# Shaping a minibinder for a MarR family regulator

The target is a DNA-binding transcriptional regulator of the MarR family, from Actinomycetes.

Target sequence: MTRRSARAETLTRLVNEVFLSNGALLAAGDVLAGEVGLTATQWQVVGFLEDGPVSAAELARRRGLRRQSVQETVNRLLRNGMLTRLDNPADGRAPLLHLTPAARAALSTLGRRQAKWADGVASGIAPDDLAATLRTLRALRERLADGVAE

The starting binder has 67 residues and three helices: SVSEDDLEYLGNVIRAFARMERERGGTLEDAFKQFLELVKHYFPGKSDAEVRRIATAVFLKYIRENL

Predicted structure:
Amino acid sequence: MTRRSARAETLTRLVNEVFLSNGALLAAGDVLAGEVGLTATQWQVVGFLEDGPVSAAELARRRGLRRQSVQETVNRLLRNGMLTRLDNPADGRAPLLHLTPAARAALSTLGRRQAKWADGVASGIAPDDLAATLRTLRALRERLADGVAE
Amino acid sequence: SVSEDDLEYLGNVIRAFARMERERGGTLEDAFKQFLELVKHYFPGKSDAEVRRIATAVFLKYIRENL
Repeated sequence: MTRRSARAETLTRLVNEVFLSNGALLAAGDVLAGEVGLTATQWQVVGFLEDGPVSAAELARRRGLRRQSVQETVNRLLRNGMLTRLDNPADGRAPLLHLTPAARAALSTLGRRQAKWADGVASGIAPDDLAATLRTLRALRERLADGVAE
Repeated sequence: SVSEDDLEYLGNVIRAFARMERERGGTLEDAFKQFLELVKHYFPGKSDAEVRRIATAVFLKYIRENL
């Protein structure tokens, strides 16, 4: 009952590597974002707003994030001068959030630093391995979305 | 001065406001009024004339792209 096929065992090891890699990537994000006075979570929220103003509730919904966690992050970004509020003519109870020039400058700096970081990390990994890994992770997401594992 | 990154962001903003107004039965003029208010807050040290000039330039570009 607990023995897996060789392919299933390899998939199980891959899944564990995904979780470990996620943790390492989040830690790296905090280091990079810290250079402009942000956390990785704050960086993520600011980045989501590049497409234009949305309410905090709508941001949480679109990104699959918890409403309370998004609101706490938004409140800190409002205090830090990275976001401001604007009246929402469609719903007066849900102010729109939008980026300040300071947030745009921070995103530009982080984009450049992330690019250098990515070049450094990628230089130690064969390009074919990166491409194969990307294809495999995409296939995994698609299989799970199709309900194959039900 | 106004950077290309600022203009790109403001372009995204007017596009979003135009979409929002279209969905609720509003007008493109209503979208521009809201956009102008945002640009004023985005550049708090600029005069009303400068703000209006920037907002108008971004809006006219949006109009040309969406005819």

The site centers on the target's strand residues L86, L96, H98 and L99. Loops carrying P53 and P89 border it, along with helical residues E50, P101 and R104. The binder meets this surface with helices 1 and 2.

All structures and binding effects here are computed, and none are measured. Each design is compared with the best so far, called the working design. Mutations always refer to the binder.

## 1. A57P

Q: A57, in helix 3, has no lasting contact with the target. How would A57P change the interaction?

A: It is predicted to strengthen it, and A57P enters the working design. Proline also stays clear of the target, while binder H41 replaces Q34 against target L86. Any benefit is presumably indirect.

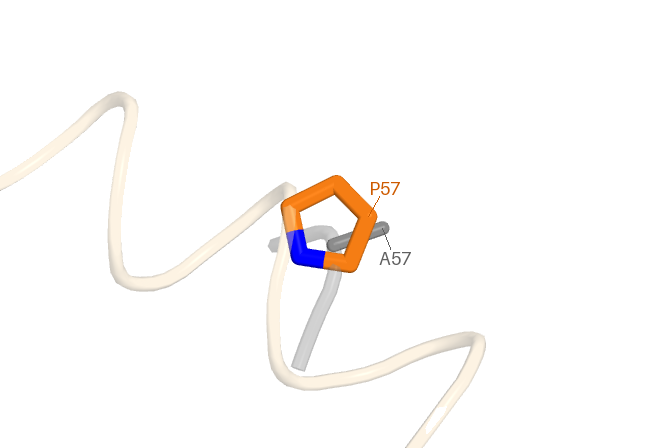
A57P, with the old side chain gray and the new one orange; target residues, blue in other close-ups, are too distant to draw. Dashes in these pictures mark polar contacts in a single prediction; the text counts only contacts that most of the models share.

## 2. A16W

Q: A16, in helix 1, grazes target D51, G52 and P53. What should we expect from A16W?

A: Predicted binding is impaired, so alanine stays. Tryptophan rests on target G52, P53 and V54 and hydrogen-bonds to the P53 backbone, but binder Q34 loses its bond to the backbone of target D87. The added bulk may shift the fit elsewhere.

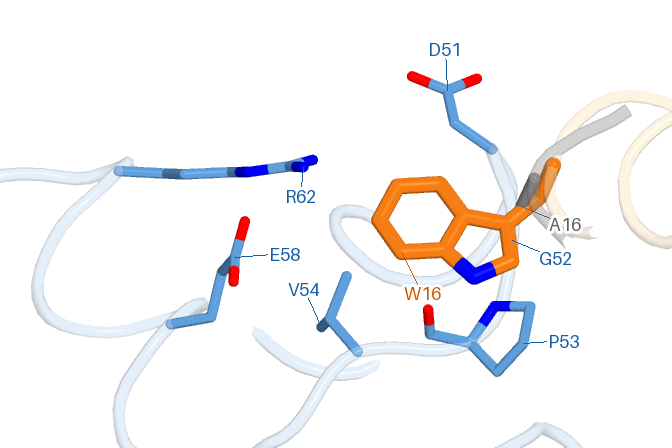
A16W beside target D51, G52, P53 and V54.

## 3. R24Q

Q: R24, in helix 1, lies against target P89 and A90. Is binding worse or better with R24Q?

A: Worse, in the prediction. Glutamine reaches target A90 but misses P89, suggesting that arginine's length helps it cover this loop.

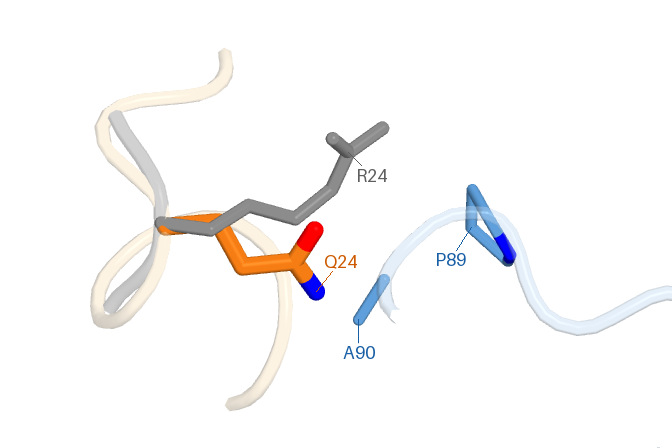
R24Q near target P89 and A90.

## 4. R24D

Q: The working design keeps R24 against target P89 and A90. What does R24D do to binding?

A: It sharply erodes predicted binding, and no reliable bound arrangement emerges. Aspartate is short and negatively charged, so lost reach, reversed charge or both could be responsible.

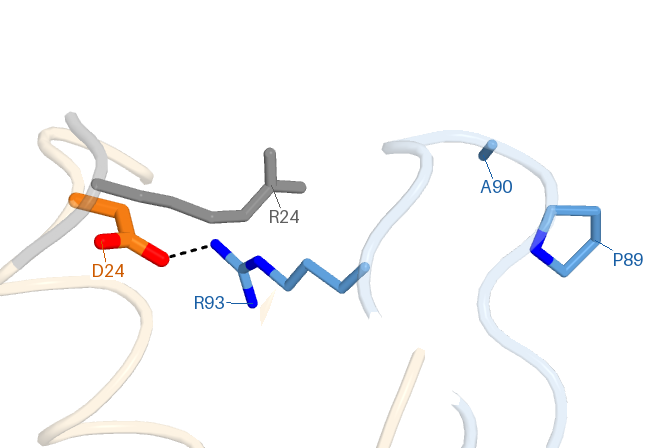
R24D with target P89, A90 and R93.

## 5. A16W, G45E and I63L

Q: A16 skims target D51, G52 and P53, while the binder's G45 (loop) and I63 (helix 3) make no regular contact. Are A16W, G45E and I63L together likely to hurt?

A: Yes, modelled binding weakens, and the set is dropped. W16 meets target G52, P53 and L96, while E45 and L63 stay off the interface. Binder M20 gains target P89, but Q34 again loses its bond to target D87. No one mutation can be blamed.

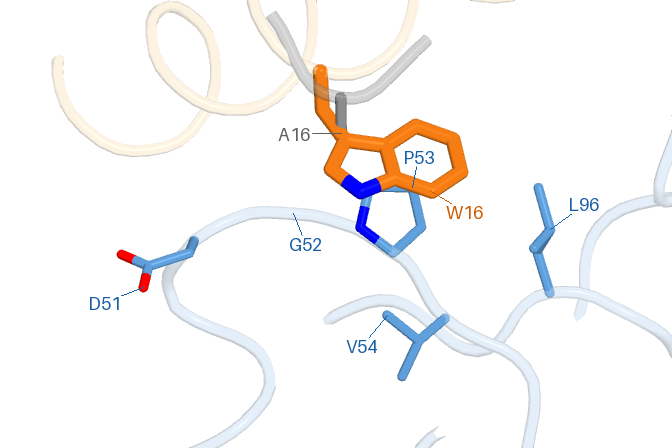
A16W among target G52, P53 and L96.

## 6. Q34V

Q: Q34, in helix 2, touches target P89 and hydrogen-bonds to the backbone of target D87. Does Q34V leave binding better or worse?

A: Far worse by prediction, with no dependable placement of the binder. Valine's side chain cannot hydrogen-bond, has less reach and suits helices less well, any of which might matter.

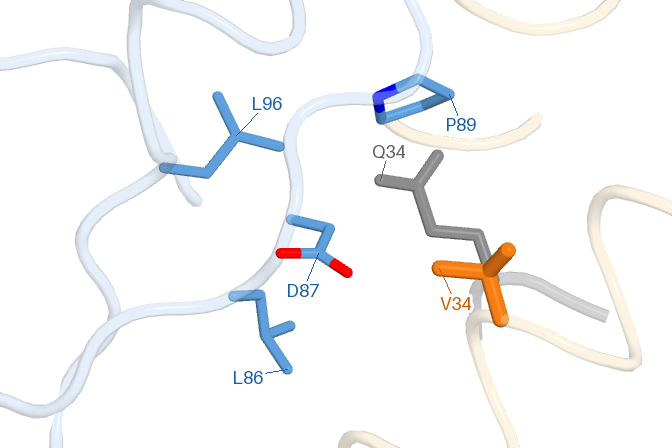
Q34V near target L86, D87 and P89.

## 7. A16V

Q: A16 only brushes target D51, G52 and P53. How would A16V change the interaction?

A: It is expected to weaken it. Valine settles against target G52 and P53, but binder E37 loses target L86. As with tryptophan, a local gain seems to carry a cost on helix 2.

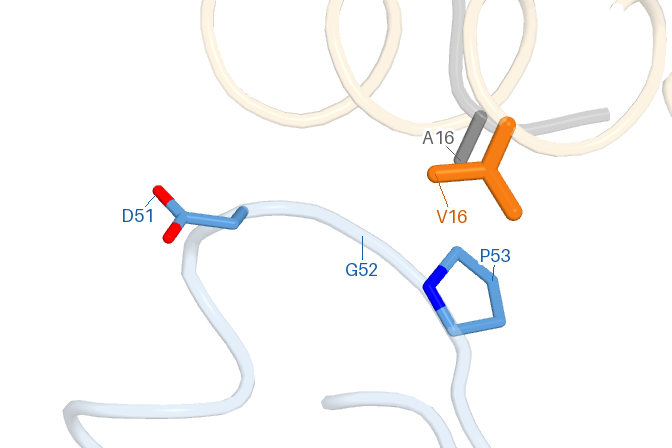
A16V beside target D51, G52 and P53.

## 8. E37L

Q: E37, in helix 2, leans on target L86. What is the expected outcome of E37L?

A: Predicted binding is comparable, so glutamate stays. Leucine hardly reaches target L86, while binder H41 gains a hydrogen bond to the backbone of target R85. A greasier side chain alone apparently offers little here.

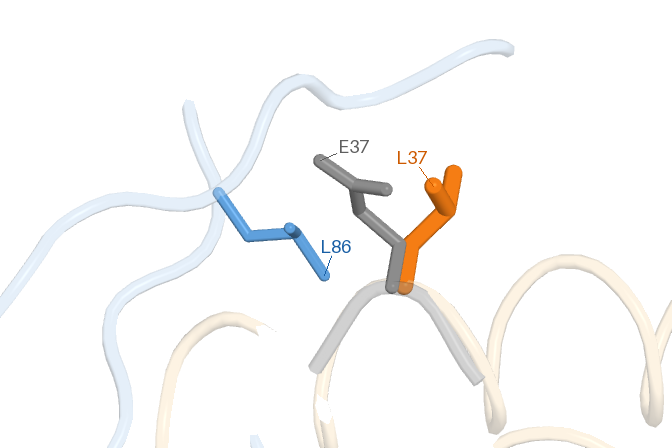
E37L next to target L86.

## 9. A16W, H41N and G45E

Q: H41, in helix 2, touches target L86; A16 grazes the target's P53 loop; and G45 has no stable partner. Is binding worse or better with A16W, H41N and G45E?

A: Better, as computed, and all three join A57P in the working design. W16 covers target G52, P53, V54 and L96. N41 sits against target H98 and hydrogen-bonds to both it and the R85 backbone. E45 remains out of contact.

Binder E8 gains a salt bridge to target R104, and binder F43 meets target P101, although Q34's bond to target D87 and E37's contact with target L86 disappear. Design 5 hints that N41's polar contacts make the difference, but it also carried I63L, so H41N is not isolated.

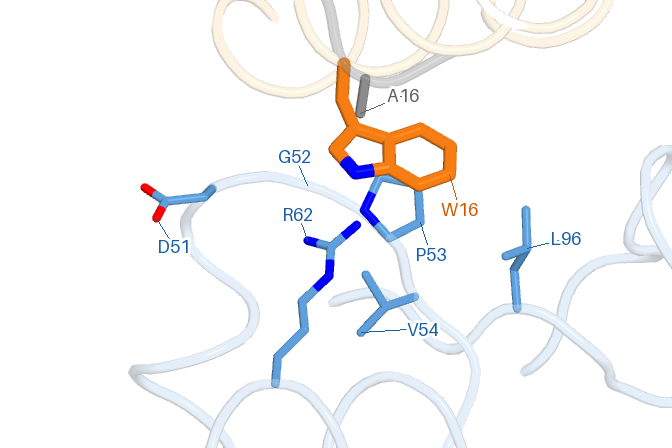
A16W with target G52, P53, V54 and L96.

## 10. D5L, W16Y and Y42L

Q: D5, in helix 1, hydrogen-bonds with target R104 and S108. W16 covers the patch around target P53, and Y42, in helix 2, lies across target L99, T100, P101 and R104. What do D5L, W16Y and Y42L do to binding?

A: They severely erode predicted binding, leaving no trustworthy complex. Removing a polar side chain while shrinking two aromatics probably strips too much away, though the individual costs are unknown.

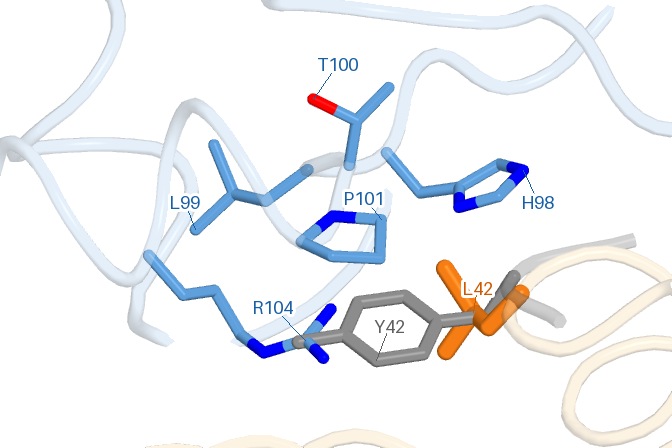
Y42L beside target L99, T100, P101 and R104.

## 11. D5S, E8Y and L38T

Q: In helix 1, D5 bonds with target R104 and S108, and E8 pairs with that arginine. L38, in helix 2, contacts target P53, L86 and H98. Are D5S, E8Y and L38T likely to hurt?

A: Yes, the prediction is weaker, and none is kept. S5 bonds with target R104 but not S108, Y8 loses the salt bridge, and T38 misses target P53. Binder N41 loses its hydrogen bonds to the target, binder F17 trades target P53 for H98, and binder M20 gains target A90. Lost charge and looser central packing may both contribute.

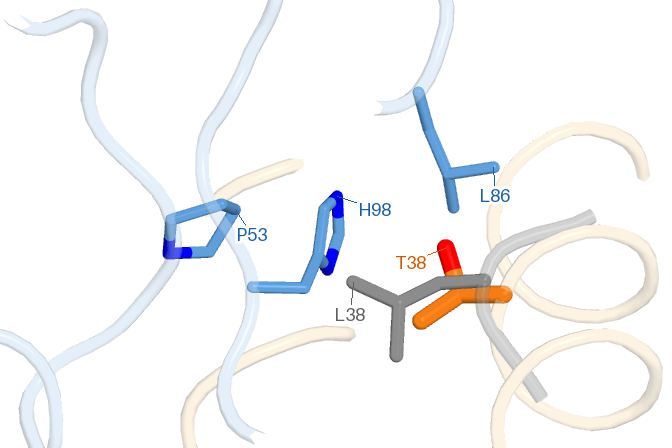
L38T among target P53, L86 and H98.

## 12. E37R

Q: E37 now makes only glancing contact with target L86. Does E37R leave binding better or worse?

A: Better, by prediction, and the working design adopts it. Arginine lies against target L86, plausibly thanks to its longer reach. Its charge may also suit nearby target D87, although no salt bridge appears.

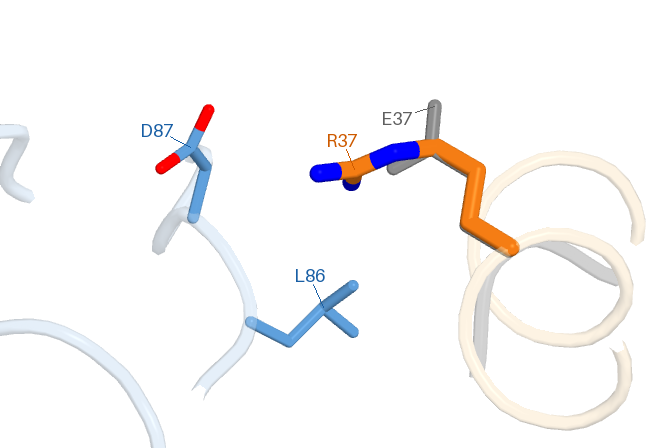
E37R near target L86 and D87.

## 13. R37H

Q: R37 rests on target L86. How would R37H change the interaction?

A: It is predicted to weaken it. Histidine scarcely meets target L86, consistent with a need for reach, positive charge or both.

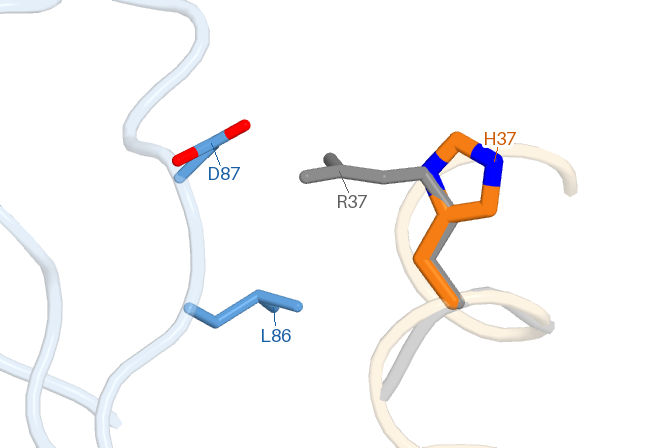
R37H beside target L86 and D87.

## 14. R37Y

Q: With R37 still against target L86, what should we expect from R37Y?

A: Modelled binding is impaired, so arginine stays. Tyrosine keeps the contact, but binder Q34 loses target P89. Touching the leucine is apparently not enough, and flexibility or charge may count too.

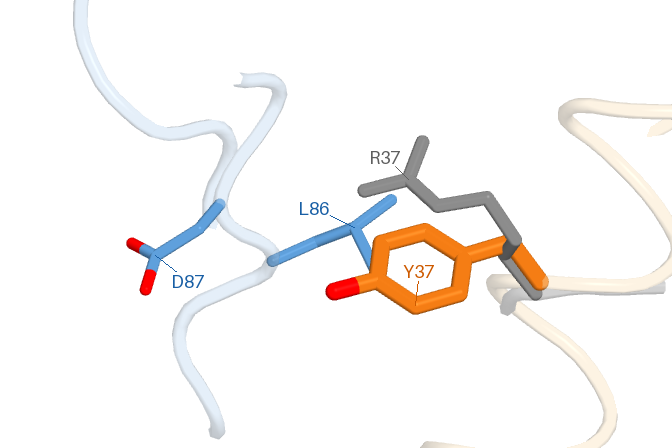
R37Y with target L86 and D87.

## 15. Y9M

Q: Y9, in helix 1, nestles among target E50, L99 and R104 and hydrogen-bonds to the L99 backbone. Is binding worse or better with Y9M?

A: Much worse, as computed, and the binder's position becomes uncertain. Methionine lacks the ring and hydroxyl that probably make tyrosine an anchor here.

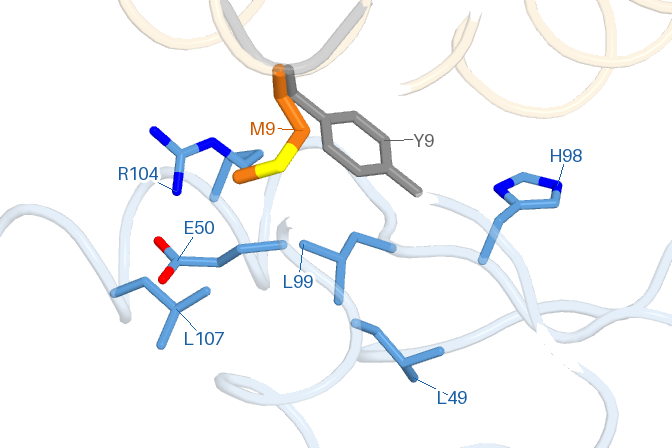
Y9M overlaid on the earlier design's pose, with target E50, L99 and R104.

## 16. R24W

Q: R24 now contacts target P89. What does R24W do to binding?

A: It greatly erodes predicted binding, with no convincing bound structure. Taken with the glutamine and aspartate results, this suggests that bulk cannot replace a long, flexible, positive side chain.

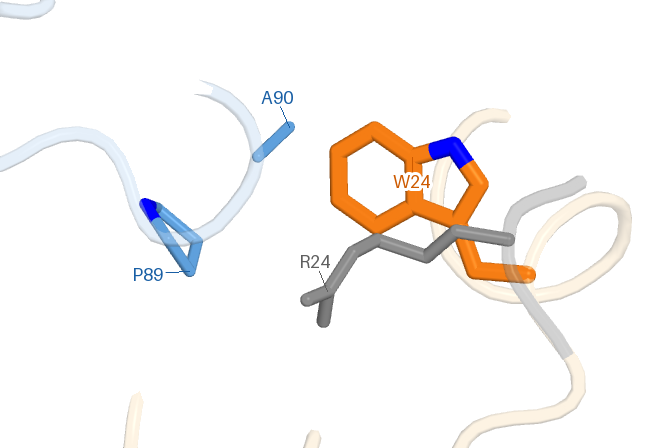
R24W overlaid on the earlier design's pose, with target P89 and A90.

## What this target wants

Design 12 is the best overall, carrying A16W, E37R, H41N, G45E and A57P. It is predicted to bind far better than the start, and its interface is confidently modelled.

Final sequence: SVSEDDLEYLGNVIRWFARMERERGGTLEDAFKQFLRLVKNYFPEKSDAEVRRIATPVFLKYIRENL

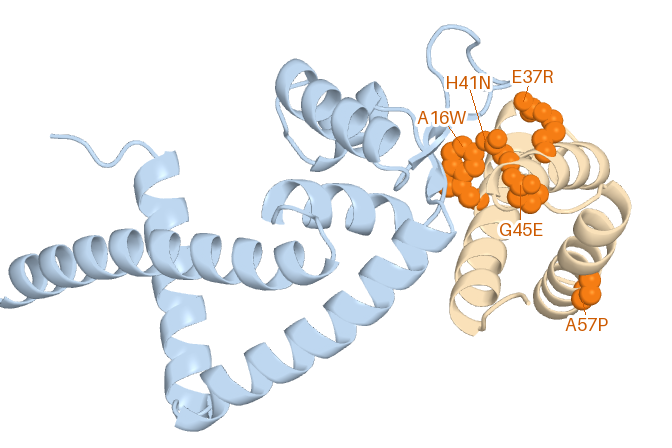
The final complex, with the target pale blue, the binder pale orange and mutated side chains as orange spheres.

On binder helix 1, the predictions favor tyrosine at 9, to combine packing with a bond to the target's L99 backbone, and arginine at 24, to reach target P89. Acidic D5 engages target R104 and S108, N12 bonds to the target's E50 backbone, and hydrophobic V13, W16 and F17 cover target P53. Tryptophan at 16 is favored only alongside H41N and G45E.

On helix 2, they favor glutamine over valine at 34 and arginine at 37. The best design also has hydrophobic L38 at the center, polar N41 bonding to target R85 and H98, and aromatic Y42 over target P101, though these positions were changed only in combinations. Away from the interface, proline is preferred to alanine at 57.

The predictions argue against replacing Y9, R24 or Q34 with the residues tried, enlarging A16 alone, swapping R37 for histidine or tyrosine, and trimming several interface side chains at once. They favor a new contact only when the rest of the interface can accommodate it.